Shaping a minibinder against a Streptomyces anti-sigma factor antagonist

A cysteine at the start of a helix sits in the middle of this site on the target, an anti-sigma factor antagonist from Streptomyces. Around it lie hydrophobic patches, acidic loops and several arginines. The binder has 65 residues and three helices. All structures and outcomes here are computed rather than measured, so real binding may differ.

Target sequence: MHQEPAPLTRHLRVHQDRGHTVLEFHGEIDIAAALEIAPYLDRVTAHQGVRLVIDLRQVDFFDCSGLRLLYRARSRALAQDGELQLVCTHPLTLRIMRVTGLSRLLTAHPTLDAALGQPEATSGSL

Starting binder: PSPLEIVMAFLMAEEVDTPEEYEAAKEALLEVLAQAGVDVDELRKQYREIVEAFPGVIAEARRKQ

Predicted starting complex, target first:
């Protein structure tokens, strides 16, 4: 049994993890990538009660088109009584979210486990 | 409108179909970041690489769709 993400475009991979749909963004997320990703994002966020994670750790560049995708995904997921969690470690992207106010709307987690509410079990045993 | 208002309008727009709107949002974002003390020189270099490709990227996306 394998759990590797199935690519939908070269910029997007999708998999399931612990009851969440995980969208992995890859590479440079500019307007062309955003146009390719948007139909899949809209489909996933049309489901009632969707539990969505967007994982940005494999992103090399993220511009205002990428930010627009995140805002849209959140708005759509909440309209379906769902949720959106974000995995992001990219310092510039985190800064952009802070200065635009998006950090008030989207909590960025450093790992997928943190986004799914899974505490680190081993750090305190040393 | 302020640079932040330009960015937020872009994020909230249902559709963005013109290069001018995309360029305005990118410049506004750079201004917001600069006002917040971010060194935008590296980001500006990355944008130069993408801006050069923008017209072809839109044309290619429309052909594939």
């Amino acid at each position: 049994m394998h759990q590797e993400p199935a690519p939908l475009t070269r910029h997007l991979r999708v998999h399931q993890d612990r009851g969440h749909t995980v969208l992995e963004f890859h590479g440079e997320i500019d307007i062309a990538a955003a146009l390719e990703i948007a139909p899949y994002l809209d489909r996933v966020t049309a489901h009632q009660g969707v539990r969505l994670v967007i994982d940005l750790r494999q992103v090399d560049f993220f511009d205002c088109s990428g930010l627009r995708l995140l805002y849209r995904a959140r708005s759509r997921a909440l309209a379906q009584d769902g949720e959106l969690q974000l995995v992001c470690t990219h310092p510039l992207t985190l800064r952009i979210m802070r200065v635009t106010g998006l950090s008030r709307l989207l909590t960025a987690h450093p790992t997928l486990d943190a986004a799914l509410g899974q505490p680190e079990a081993t750090s305190g045993s040393l | 409108p302020s640079p932040l208002e330009i960015v937020m309008a872009f994020l909230m727009a249902e559709e963005v179909d013109t290069p001018e709107e995309y360029e305005a949002a990118k410049e506004a974002l750079l201004e917001v970041l600069a006002q917040a003390g971010v060194d935008v020189d590296e980001l500006r270099k990355q944008y130069r690489e993408i801006v050069e490709a923008f017209p072809g990227v839109i044309a290619e996306a429309r052909r594939k769709q």

Each candidate makes one change to the reference, the best binder so far, beginning with the starting sequence.

Q: Would the Met12Tyr candidate be predicted to bind less well than the reference?

A: Yes, far less well. Met12, in the binder's first helix, rests against target Tyr71. With tyrosine there, the binder cannot be placed reliably, perhaps because a rigid ring fits poorly where a flexible chain lay. Methionine stays.

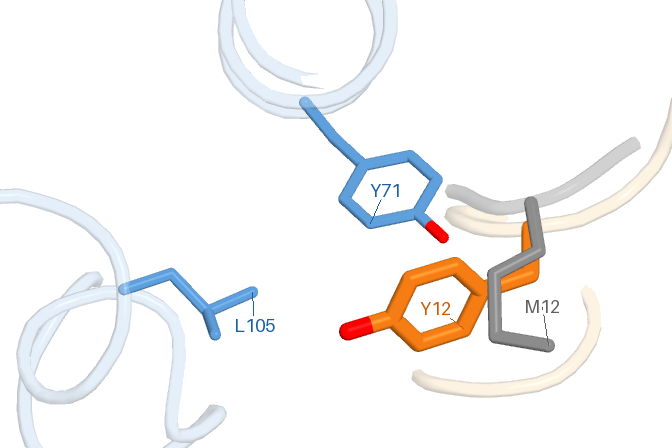
Met12Tyr, with the old side chain in gray, the new one in orange, and target Tyr71 and Leu105 in blue. Throughout, dashed lines are the polar contacts of just the one model drawn; the text goes by what most predictions agree on, which may be fewer bonds.

Q: Would you keep the Phe54Ile candidate or drop it?

A: Either way; predicted binding hardly shifts. Phe54, in the binder's third helix, lies against target Ile31, which isoleucine only grazes. Polar links to target Arg68 and Arg72 also disappear. The ring appears dispensable, but the reference stands.

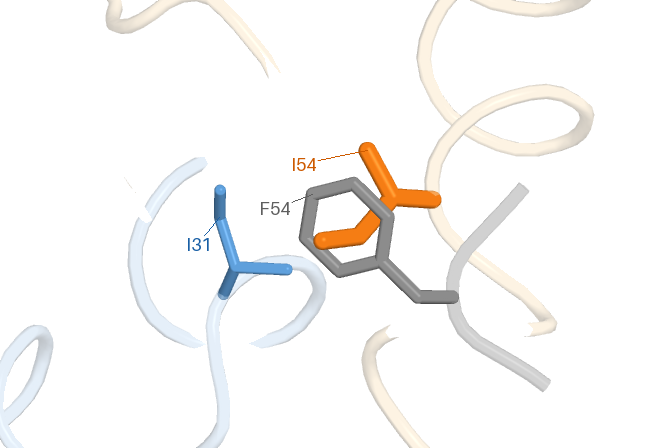
Phe54Ile beside target Ile31.

Q: Does Met12Trp do anything to predicted binding?

A: Yes, it weakens it greatly. Methionine's contact with target Tyr71 gives way to a complex with no dependable arrangement. Together with the tyrosine result, this suggests that the position has little room for aromatic rings. Methionine stays.

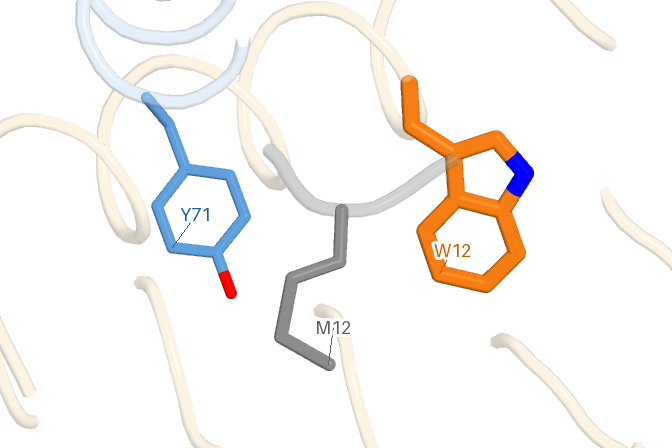
Met12Trp laid onto the reference's pose, with target Tyr71.

Q: Which better describes the Ile50Arg candidate: a stronger predicted binder than the reference, or a weaker one?

A: A stronger one. In the third helix, isoleucine touches target Asp30 and Phe61. Arginine preserves those contacts and adds salt bridges to target Glu28 and Asp30, so its positive charge probably suits this acidic loop. Binder Tyr22 and Tyr47 also gain hydrogen bonds to the target's backbone. This candidate becomes the reference.

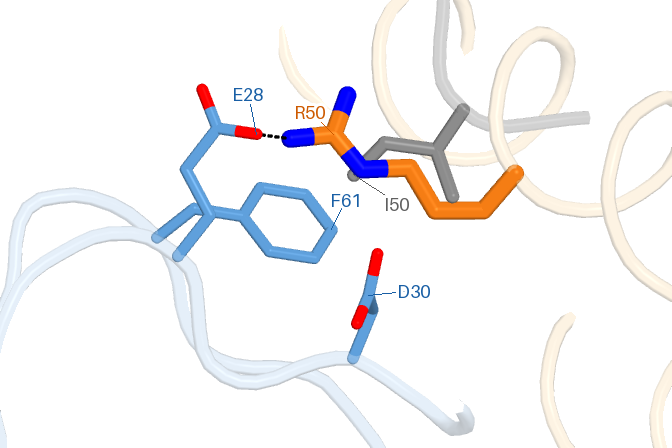
Ile50Arg with target Glu28, Asp30 and Phe61.

Q: Would the Ala25Leu candidate be expected to bind less well than the reference?

A: Yes, much less well. Both side chains meet target Cys64 from the second helix, but with leucine, binder Lys26 loses that cysteine and binder Tyr47 loses its hydrogen bond to the backbone of target Phe62. The extra bulk may disturb a close fit. Alanine stays.

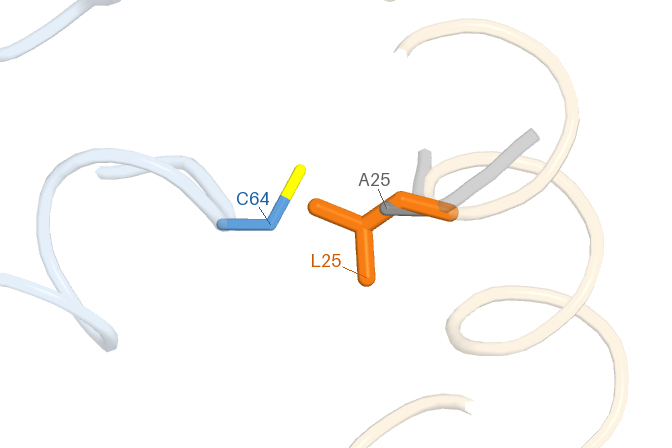
Ala25Leu next to target Cys64.

Q: Would you keep the Asp17Pro candidate or drop it?

A: Keep it; predicted binding improves greatly. Asp17, in the loop after the binder's first helix, has no consistent partner on the target. Proline settles against target Ile31, while binder Val16 shifts from target Arg68 to Leu35. Proline may both stiffen the loop and suit this hydrophobic patch better than a charge does. This is the new reference.

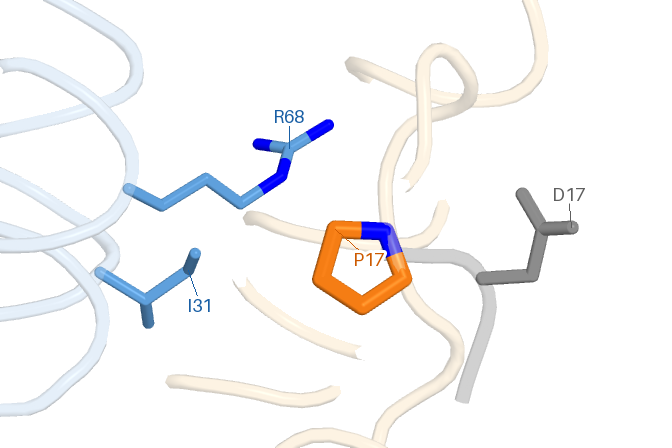
Asp17Pro with target Ile31 and Arg68.

Q: Does Phe54Ser affect modelled binding at all?

A: Yes, it strengthens it. In the current reference, the ring contacts target Asp30, Ile31 and Ala32, whereas serine just brushes Ile31. Binder Arg50 regains its packing against target Asp30. A small polar neighbour may accommodate that arginine better, though the earlier isoleucine candidate lacks Arg50 and offers no direct comparison. Serine joins the reference.

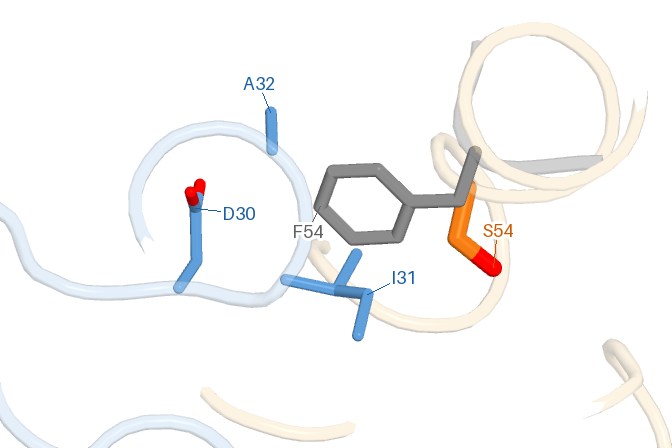
Phe54Ser with target Asp30, Ile31 and Ala32.

Q: Is the Glu15Asp candidate predicted to be a stronger binder than the reference, or a weaker one?

A: A weaker one. Either loop residue hydrogen-bonds through its backbone to target Arg68, so the contacts do not explain why the shorter side chain fares worse. Glutamate stays.

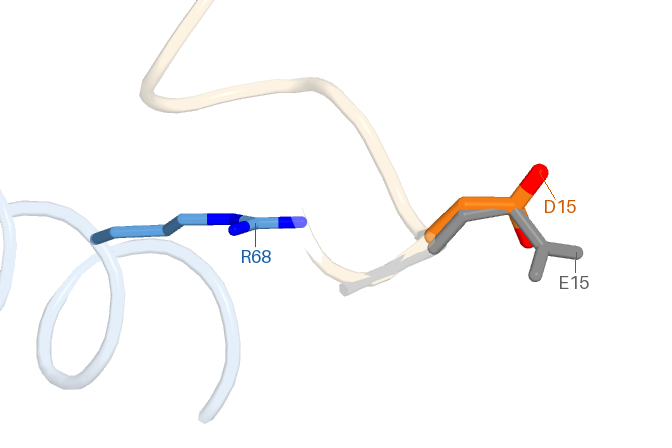
Glu15Asp beside target Arg68.

Q: Would the Ala36Asp candidate be predicted to bind less well than the reference?

A: Yes, less well. In the second helix, alanine touches target Val99 and makes a backbone hydrogen bond to target Arg95. Aspartate retains both and adds a salt bridge to that arginine, but binder Pro17 loses target Ile31. The bridge may not repay the cost of putting a charged, poor helix former beside a hydrophobic residue. Alanine stays.

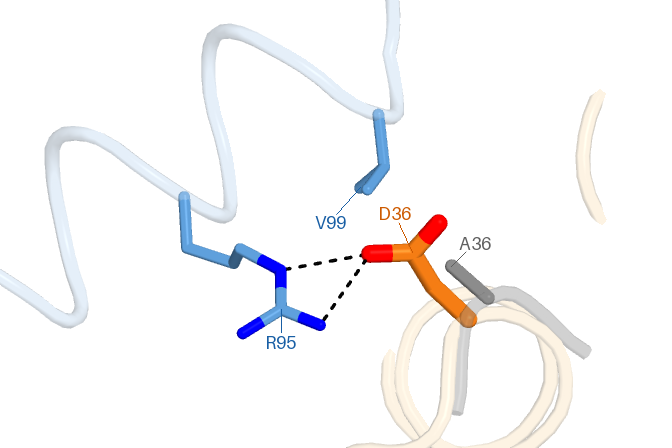
Ala36Asp with target Arg95 and Val99.

Q: Would you keep the Leu29Ala candidate or drop it?

A: Drop it; expected binding suffers. Leucine reaches from the second helix to target Cys64, while alanine only skims target Ile96. Neighbouring contacts with target Cys64, Tyr71 and Val99 also vanish, suggesting that leucine's bulk supports the surrounding hydrophobic packing.

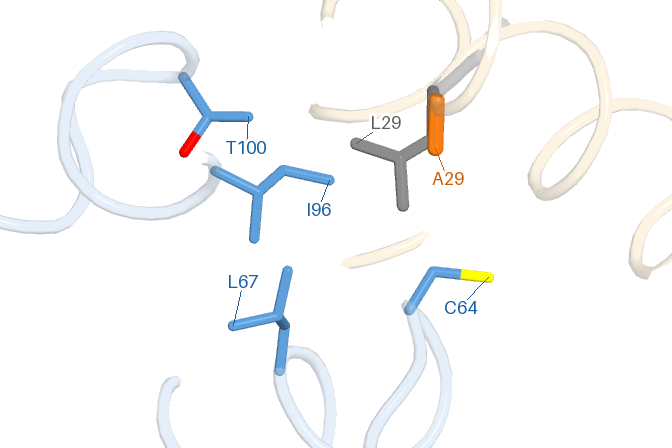
Leu29Ala with target Cys64, Leu67, Ile96 and Thr100.

Q: Does Glu14Asp do anything to predicted binding?

A: Not really; it is about neutral. Both acids form a salt bridge from the binder's loop to target Arg72, so the shorter reach seems sufficient, although binder Phe10 loses its backbone hydrogen bond to target Arg68. The reference keeps glutamate.

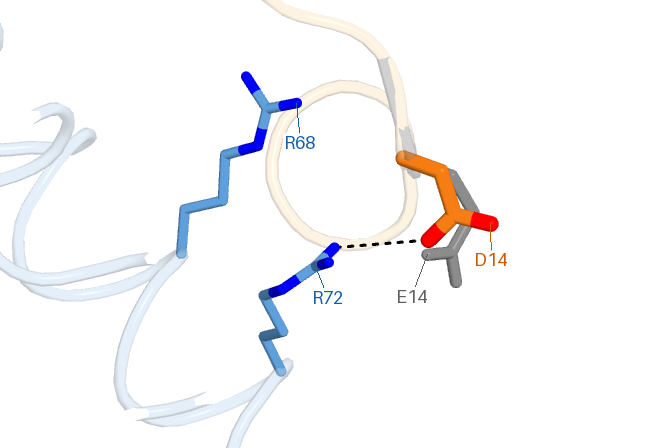
Glu14Asp with target Arg68 and Arg72.

Q: Which better describes the Val38Tyr candidate: a stronger modelled binder than the reference, or a weaker one?

A: A weaker one. From the loop after the second helix, both side chains lean on target Arg95. Binder Pro17 loses contact with target Ile31, but the local contacts offer no clear explanation. Valine stays.

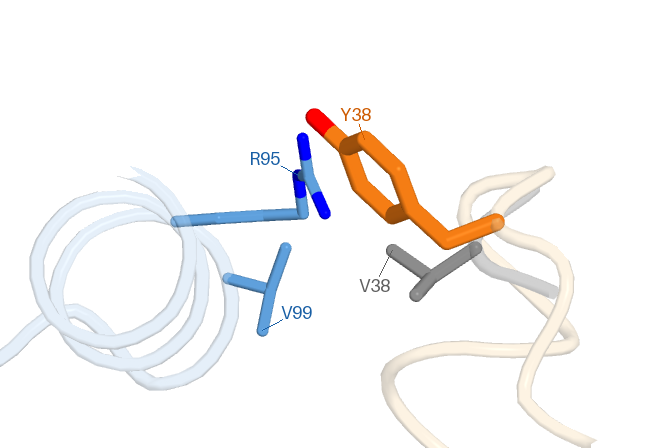
Val38Tyr with target Arg95 and Val99.

Q: Would the Ala61Phe candidate be expected to bind less well than the reference?

A: Yes, less well. Alanine, late in the third helix, already meets target Leu35, and phenylalanine finds no further partner. The ring may be too bulky, though the contacts do not show why it costs. Alanine stays.

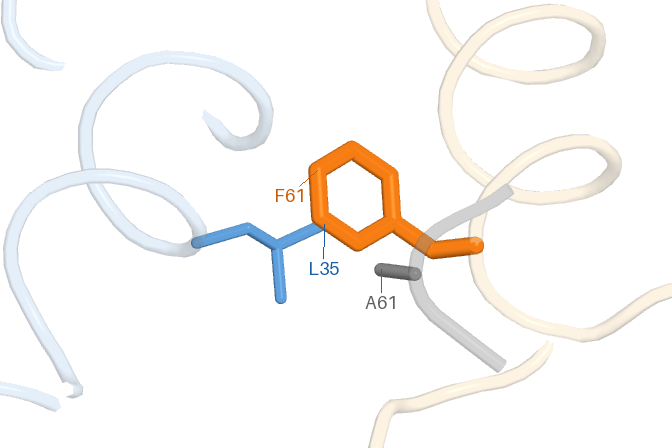
Ala61Phe beside target Leu35.

Q: Would you keep the Tyr22Phe candidate or drop it?

A: Either way; computed binding is much the same. This second-helix tyrosine lies against target Ile31 and Cys64 and hydrogen-bonds to target Asp63 and the Ile31 backbone. Phenylalanine retains only the Ile31 packing, and binder Arg50 loses its salt bridge to target Asp30. The hydroxyl's bonds may only just offset the cost of taking it out of water. The reference keeps tyrosine.

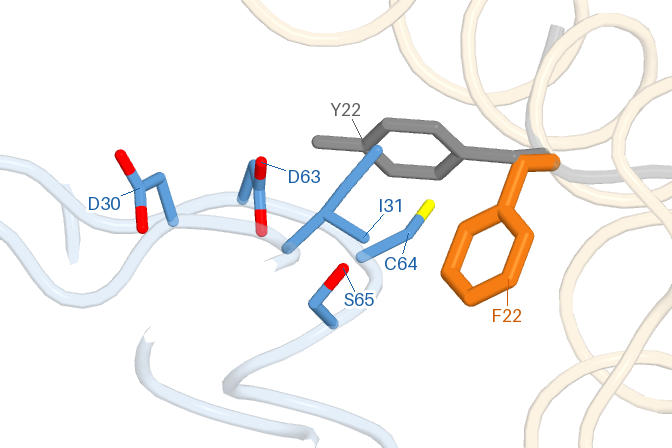
Tyr22Phe with target Asp30, Ile31, Asp63, Cys64 and Ser65.

Q: Does Leu11Val affect predicted binding at all?

A: Yes, it weakens it. Leucine in the first helix nestles against target Leu67, Arg68 and Tyr71. Valine misses the arginine, and binder Phe10 loses its backbone hydrogen bond there too. The shorter, beta-branched side chain probably fills this space less well. Leucine stays.

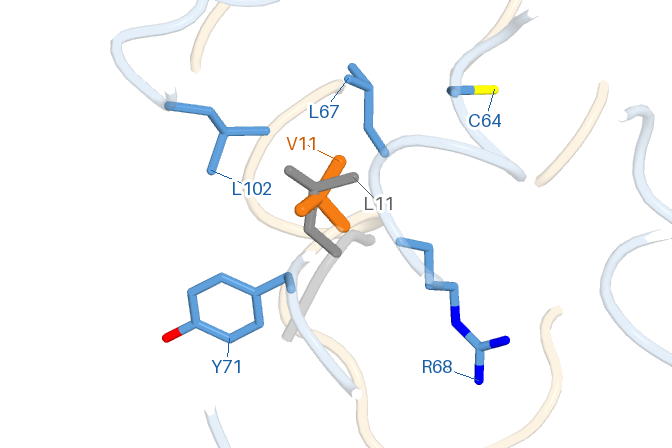
Leu11Val with target Cys64, Leu67, Arg68, Tyr71 and Leu102.

Q: Made in the current reference, does Ala25Leu give a stronger predicted binder or a weaker one?

A: A weaker one. Alanine sits against target Cys64, whereas leucine now makes only glancing contact. Binder Tyr22 also loses that cysteine, and binder Val16 loses target Leu35. In both backgrounds, leucine seems too large for the fit. Alanine stays.

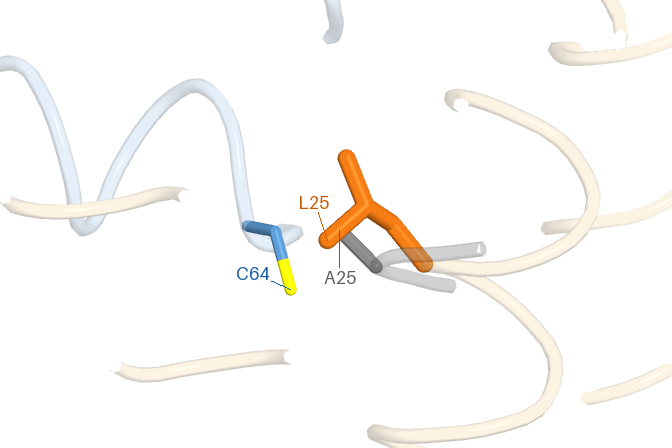
Ala25Leu beside target Cys64.

The best candidate overall combines Asp17Pro, Ile50Arg and Phe54Ser. It is predicted to bind far better than the starting binder, and its interface is modelled with confidence.

Final binder: PSPLEIVMAFLMAEEVPTPEEYEAAKEALLEVLAQAGVDVDELRKQYRERVEASPGVIAEARRKQ

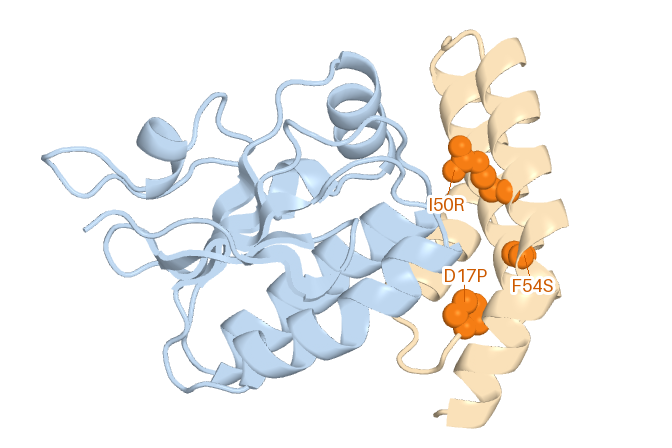
The final complex, with the target in pale blue, the binder in pale orange, and side chains that differ from the start as orange spheres.

The predictions favor a snug hydrophobic centre, with binder Leu11 against target Leu67, Arg68 and Tyr71, and the binder's small Ala25 and larger Leu29 against target Cys64. Near target Ile31, they favor proline at binder position 17 and accept tyrosine or phenylalanine at 22. Target Glu28 and Asp30 are best met by arginine at binder position 50, accompanied by a small polar serine at 54, while either acid at binder position 14 serves target Arg72.

On the binder, the predictions argue against aromatic rings in place of Met12, extra bulk at 25, 38 or 61, shorter side chains at 11, 15 or 29, and aspartate at 36, despite its salt bridge. They favor side chains whose size and charge match their surroundings, and an added contact alone does not ensure a gain.